# A helical minibinder against a Rhizobium TetR/AcrR family regulator

The starting design was a 74-residue minibinder that laid two helices against a TetR/AcrR family transcriptional regulator C-terminal ligand-binding domain-containing protein from Rhizobium.

Target sequence: MFRQAATSSADLSTAIGSLRGSCADRIRGLLLISYESTANDRKTRELLRLSLAEGTRFPEAVDFYHGKFIAPTLAALTALVEQGVKSGEFRQDAAAHAPDVLASSIFHVAVWRLMFAGRKPIDGKAIVEAHIDLVMSGLVQRSGRRY

Starting binder sequence: SEEAIAAQRREDARDMLTLLAIVFRGLMEEGSNPPADRRLLRGQLNEAEIYFEAAGVEDEDFEALRAEIEEVLA

Backbone model:
């Protein structure tokens, strides 16, 4: 962990904007940054707890949380998937346009830690690796190996 | 850097203050104060205090909100 200024405490939009490489490279980095800024960050998990408990009663609470911690990731995923499809890097399949699904494991880990951290341990590193592998397998054009 | 870390700690503390204020104001406008909401407010207030202590700054908006919440929870 050698980029503390760009981790869980940094402005999520700014960190996302510094990503480089292919669309796949940028999606990988985006997911890693998003995990560190949200599911792996205690402050952001406690804000999620409050939003879950009271959000349906107070729309401004969920709007604040969504705008700060969710929307930057979903917007970036949407843009990168679209860009990768247009350039031929990604498959044209319609499932590639569901950014909520592509990001959903981040929310799963956050909620799991809020509810079960001390009772049902989670291997966060293994989940992040599996999440990225599934996303890339679903998005990237497979050369010569259709099953 | 120390400056970037301090700035981030202040931003974290303000995020905690912002959401806590939105929720507290909404609860007071409804006039609802069930035991679950009281426990949630206490927990979130304690959490926000941790971040303001880590940031090393006194914040008038936080201290005013803290006083209001403490009075309601008393």
């Amino acid at each position: 962990m050698f980029r503390q200024a760009a981790t869980s405490s940094a402005d999520l939009s700014t960190a996302i904007g510094s990503l480089r490489g292919s669309c796949a490279d940028r999606i990988r980095g985006l997911l890693l940054i998003s995990y560190e800024s949200t599911a792996n960050d205690r402050k952001t998990r406690e804000l999620l707890r409050l939003s879950l408990a009271e959000g349906t009663r107070f729309p401004e609470a969920v709007d604040f949380y969504h705008g700060k911690f969710i929307a930057p990731t979903l917007a970036a995923l949407t843009a990168l998937v679209e860009q990768g499809v247009k350039s031929g890097e990604f498959r044209q399949d319609a499932a590639a346009h569901a950014p909520d699904v592509l990001a959903s494991s981040i929310f799963h880990v956050a909620v799991w830690r809020l509810m079960f951290a001390g009772r049902k341990p989670i291997d966060g590193k293994a989940i992040v690796e599996a999440h990225i592998d599934l996303v890339m397998s679903g998005l990237v054009q497979r050369s010569g190996r259709r099953y | 850097s120390e400056e970037a870390i301090a700035a981030q700690r202040r931003e974290d503390a303000r995020d905690m203050l912002t959401l806590l204020a939105i929720v507290f104001r909404g609860l007071m406008e409804e006039g609802s104060n069930p035991p679950a909401d009281r426990r949630l407010l206490r927990g979130q207030l304690n959490e926000a205090e941790i971040y303001f202590e880590a940031a090393g700054v006194e914040d008038e908006d936080f201290e005013a909100l803290r006083a209001e919440i403490e009075e309601v929870l008393a």

Binder helix 1 ran across a hydrophobic face formed by target L47, L50, F58, A61 and F64, with salt bridges to target K43 and K68 at one end and R57 at the other. Helix 2 lay alongside, reaching target R42, K43, L50 and R57. All structures and binding effects here were computed, and none was tested by experiment. Each step edited the reference, meaning the best design up to that point.

## The end of helix 1 near target F58

The first step was L27H, at a binder leucine that rested against target F58. The edit was expected to enhance affinity and entered the reference. The histidine kept that contact, packed against target R57 and hydrogen-bonded to target E54. A polar ring probably suited this partly charged rim, even though binder D37 lost its salt bridge to R57.

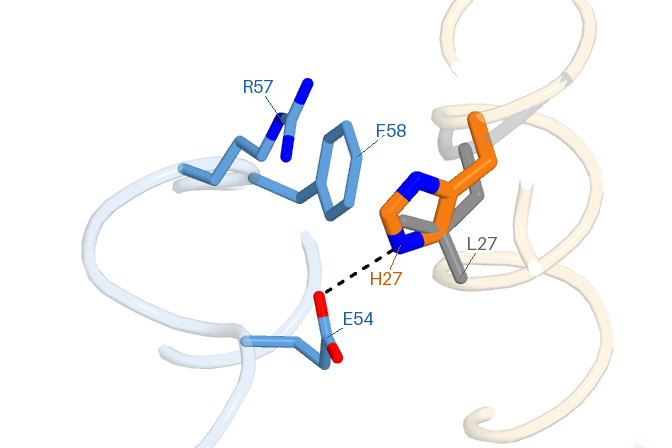
L27H beside target E54, R57 and F58, with the old side chain gray, the new one orange and target residues blue, as in all close-ups. The close-ups each come from a single predicted structure, whose polar contacts are dashed; a bond that most other predictions lack is treated as absent in the text.

Next, E29R reversed the charge of a helix 1 residue that had no lasting contact with the target. This was a predicted gain and was carried forward. The arginine found no steady partner either, so contacts did not explain the result, although longer-range attraction to target E60 was a possibility.

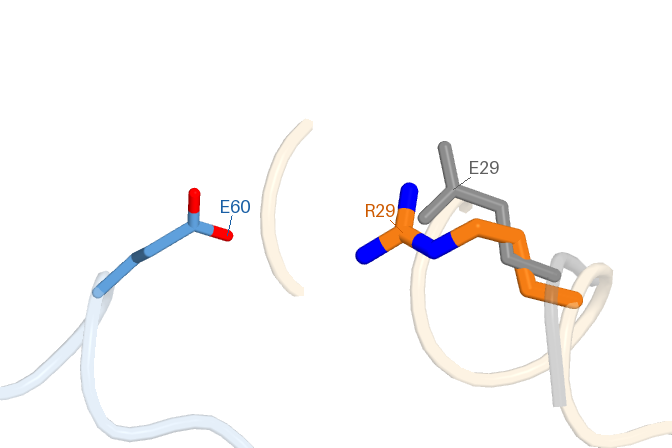
E29R and target E60.

V23I enlarged a binder valine that sat against target L50, E54 and F58. The variant was a poorer predicted binder and was set aside. Isoleucine retained those neighbors and also reached target A61, so touching more of the target did not ensure a better fit in this background.

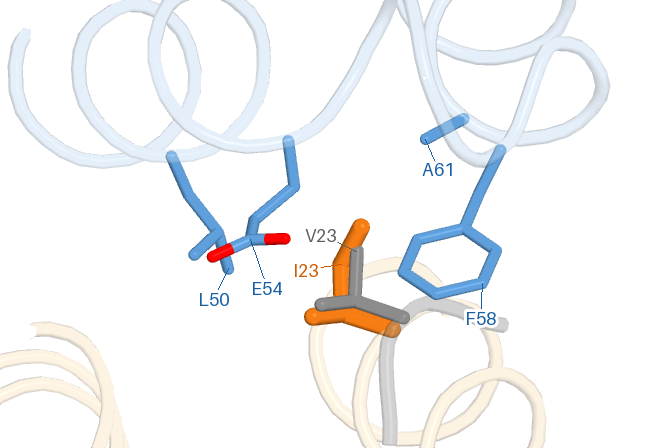
V23I among target L50, E54, F58 and A61.

## The charged patch around target K43 and K68

E11V and E47Q came together. Binder E11 had touched target S8 and formed a salt bridge with K68, while binder E47, on helix 2, had paired with target R42 and packed against E46. The combination was expected to reduce affinity. The valine only grazed target A10 and K68, and the glutamine held no steady contact. Losing the charge pairs probably outweighed a new one between binder R29 and target E60, but neither edit could be singled out.

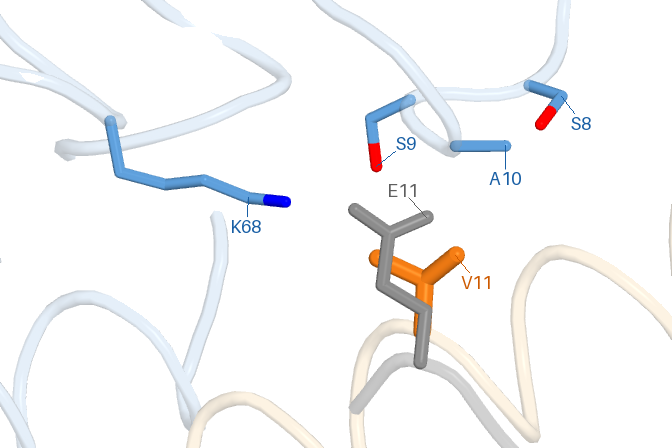
E11V near target S8, S9, A10 and K68.

D15S replaced a binder aspartate that bridged target K43 and K68 and lay against F64. The result was a large predicted loss. Serine still touched F64 and hydrogen-bonded to K68, but the salt bridges were gone, and helix 2 lost contact with target E46. A neutral hydroxyl was apparently a poor substitute for a carboxylate between lysines.

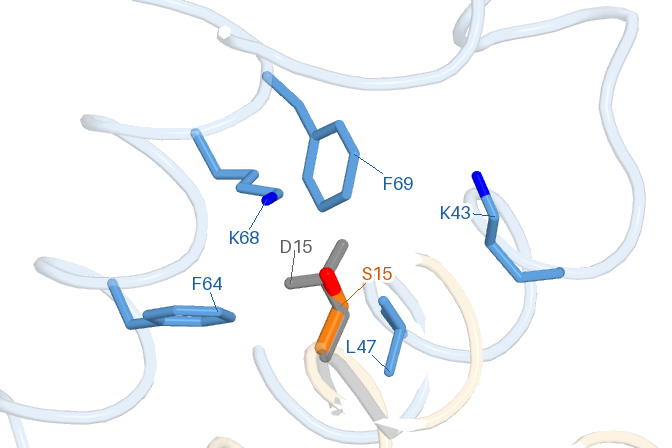
D15S with target K43, L47, F64, K68 and F69.

## Helix 1 along the hydrophobic face

V23I returned alongside H27L. Binder V23 had contacted target L50, E54 and F58, and binder H27 had engaged E54, R57 and F58. This variant was expected to be a stronger binder, and both edits joined the reference.

The pose shifted, with I23 on target L50 and F58, and L27 and binder L40 also on F58. Binder M16 drew away from target L47, and binder L19 from A61 and F64. Since isoleucine had been a predicted loss beside histidine, its value seemed to depend on its neighbor, perhaps through a shared hydrophobic cluster around F58.

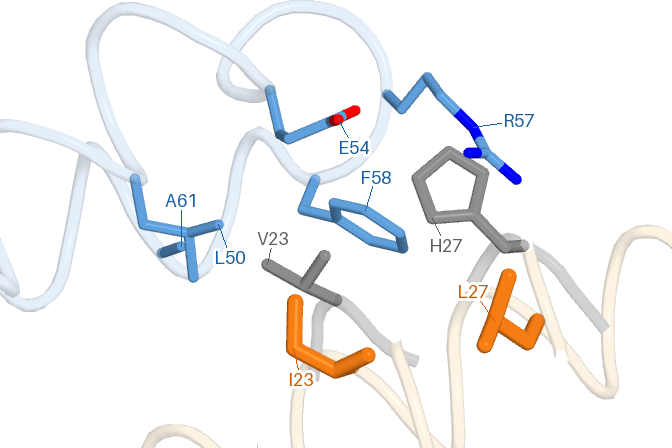
V23I and H27L with target L50, E54, R57, F58 and A61.

The following step combined D15E and I22A. Binder D15 had lain against target F64 while pairing with K43 and K68, and binder I22 had covered target E60 and A61. The pair was predicted to be strongly deleterious. No reliable pose emerged, so new contacts could not be read. The longer acid may have misplaced its charge, or alanine may have left a gap.

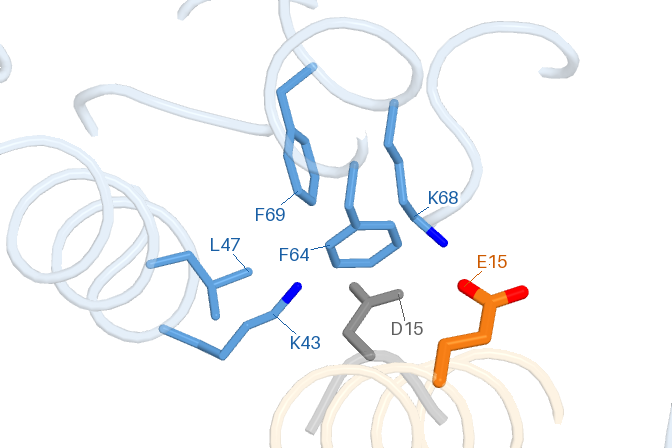
D15E overlaid on the earlier design's pose, with target K43, L47, F64, K68 and F69.

E30R reversed the charge of a binder glutamate that formed a salt bridge with target R57. It was expected to reduce affinity sharply. The pose moved, and the new arginine hydrogen-bonded to the backbone of R57 while lying close to its positive side chain. Repulsion in that particular arrangement was a plausible cost.

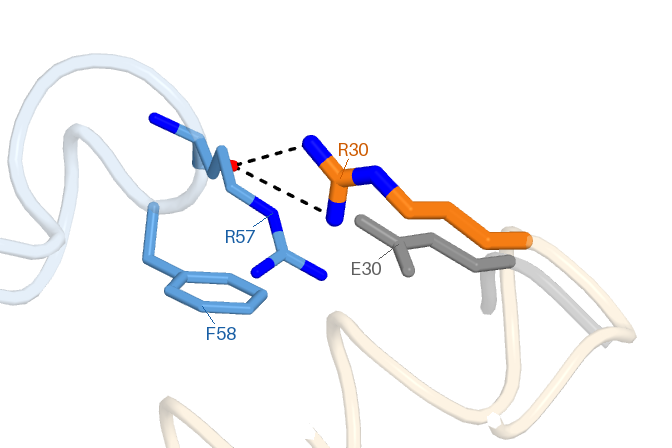
E30R beside target R57 and F58.

L19A trimmed a binder leucine that packed against target L47 and L50. The edit was predicted to be beneficial and was kept. Alanine only brushed those leucines, but binder M16 regained target L47, binder E47 regained its salt bridge to target R42, and binder L40 moved from target F58 to E54. Removing bulk may have let the surrounding helices settle more comfortably.

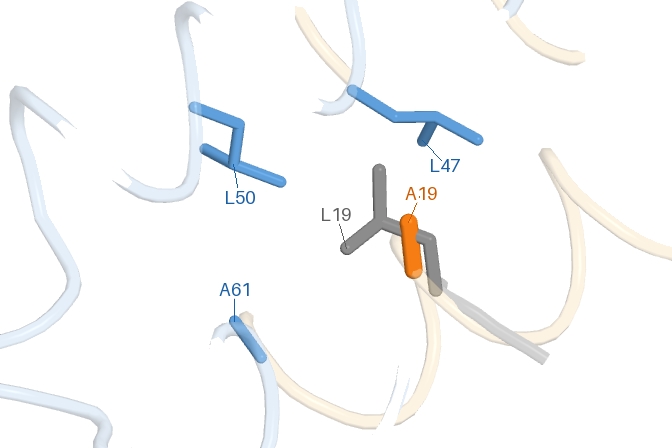
L19A facing target L47, L50 and A61.

## Helix 2 and the start of helix 1

On helix 2, Q44M changed a glutamine that lay against target L50. It was predicted to be neutral, so the reference kept glutamine. Methionine touched the same leucine, suggesting that either long side chain could cover it.

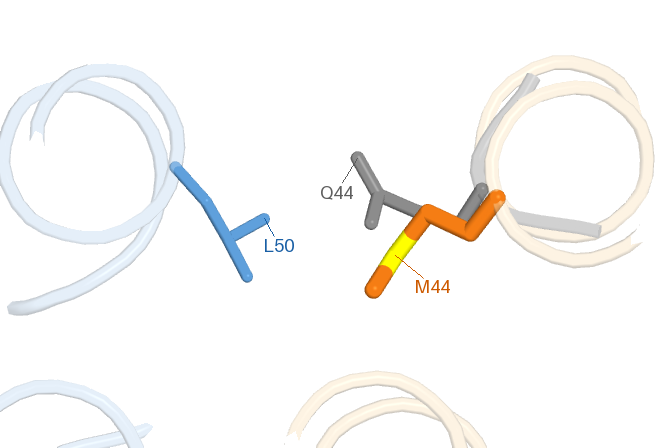
Q44M against target L50.

Q8F put an aromatic ring early in helix 1, where glutamine had only skimmed target A6 and T7. The variant was expected to be a much weaker binder, and it could not be placed on the target with confidence. A bulky hydrophobe may have fitted badly beside this target loop, though the slight original contacts offered little explanation.

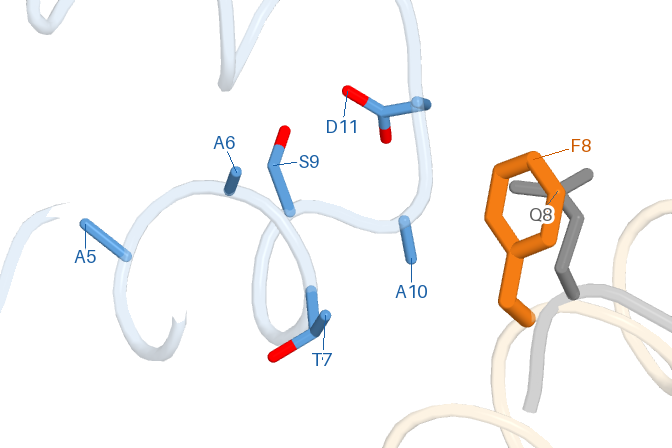
Q8F near target A5, A6, T7, S9, A10 and D11.

E11R was then paired with Y51V. Binder E11 had formed a salt bridge with target K68 despite sitting near the like-charged target D11, and binder Y51 had hydrogen-bonded to target R42 and packed against K43. Together they gave a predicted loss. The arginine lay against target A10 and D11 without the K68 bridge, while the valine kept K43 but lost the bond to R42. Either missing polar interaction could have been responsible.

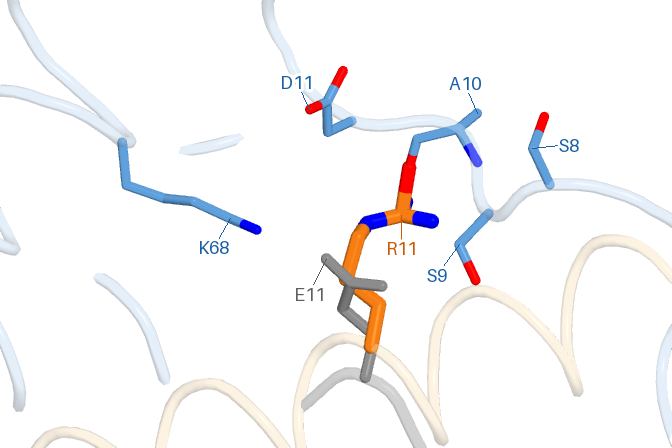
E11R with target S8, S9, A10, D11 and K68.

## Around target R57, F58 and the neighboring leucines

E30R was tried again, now with A19 in the reference and binder E30 still paired with target R57. This time predicted affinity was essentially unchanged, and glutamate stayed. Arginine again bonded to the R57 backbone, but without the close approach of like charges or the shift in pose, and binder L40 gained target F58. The earlier penalty therefore seemed to reflect its surroundings more than a strict need for the salt bridge.

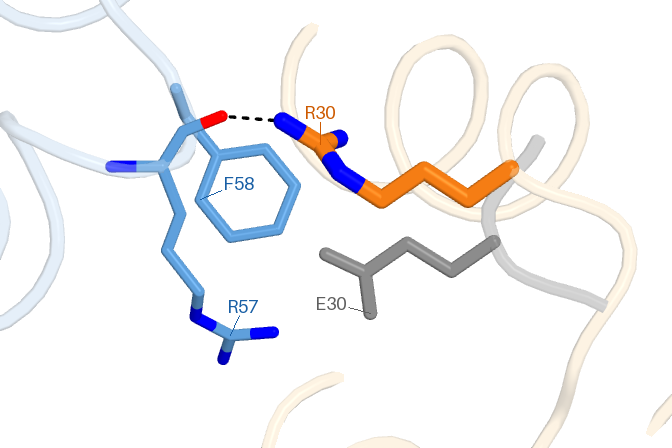
E30R in the A19 background, with target R57 and F58.

M16I and G26L were made together on helix 1. The methionine had packed against target K43 and L47, and the glycine had made only glancing contact with target F58. The variant was a far poorer predicted binder. Isoleucine kept the same partners, leucine pressed against target F58 and E60, and the pose shifted. Bulk at 26 may have displaced the helix, but branching at 16 could also have contributed.

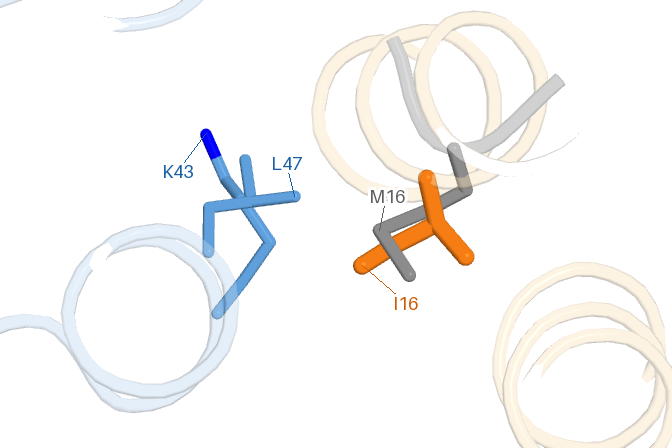
M16I against target K43 and L47.

R29Q accompanied D37R. Binder R29 had been just within reach of target E60, and binder D37, on helix 2, had formed a salt bridge with target R57. A large predicted loss followed, with no dependable pose. Placing arginine opposite R57 was a likely problem, although this step also removed the previously favored R29.

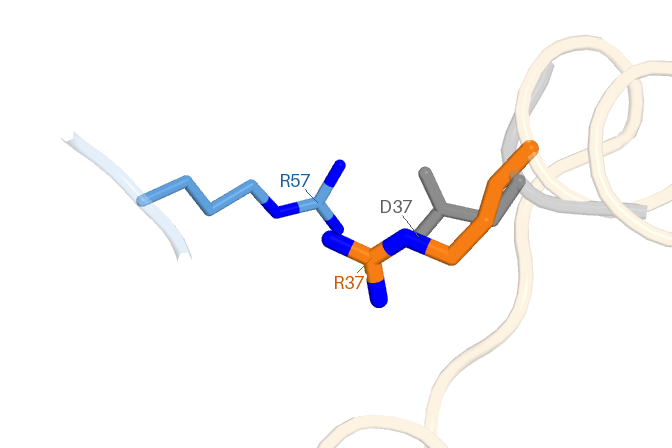
D37R overlaid on the earlier design's pose, with target R57.

I23T introduced a hydroxyl where the binder's isoleucine packed against target L50 and F58. It was expected to weaken binding and was not kept. Threonine held F58 but lost L50, probably being too small and polar to span that hydrophobic patch.

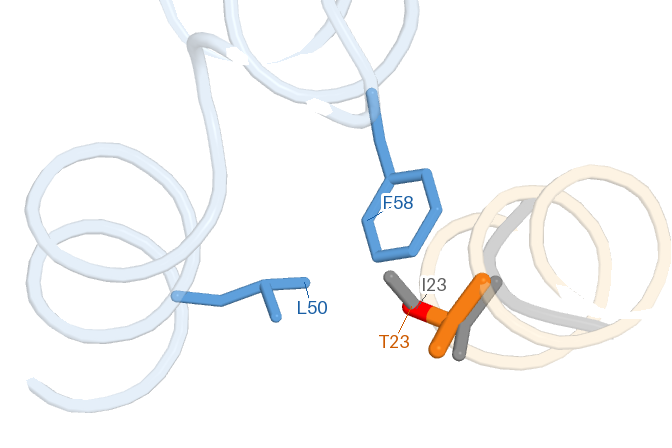
I23T with target L50 and F58.

## What this target wants from a binder

The best design carried L19A, V23I and E29R, with position 27 back at leucine. It had a confidently modeled interface and was a far better predicted binder than the start.

Final binder sequence: SEEAIAAQRREDARDMLTALAIIFRGLMREGSNPPADRRLLRGQLNEAEIYFEAAGVEDEDFEALRAEIEEVLA

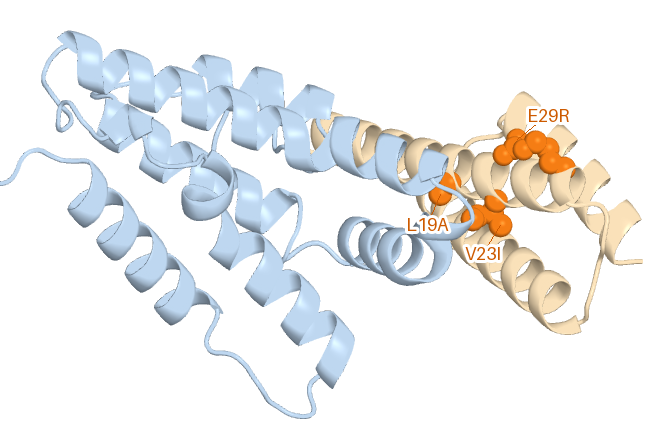
The final complex, with the target pale blue, the binder pale orange and side chains that differ from the start as orange spheres.

The predictions favored a closely fitted hydrophobic center with charged edges. In the center, binder M16 covered target L47, T18 and I22 covered F64, and I23 with L27 covered F58. Position 23 suited isoleucine when 27 was leucine, position 19 did better small, and position 44 accepted glutamine or methionine.

At the edges, the clearest preference was for aspartate at binder 15, between target K43 and K68, with binder D12 also pairing with K43. Evidence for binder E11 facing K68, E47 and Y51 facing R42, and D37 facing R57 came only from combined edits. Arginine was favored at binder 29 without a steady partner, while the cost of replacing binder E30 depended on context.

The predictions argued against removing the charge at binder 15, putting a polar residue like threonine at 23 or phenylalanine at 8, and, less certainly, placing bulk at 26 or a positive charge at 37.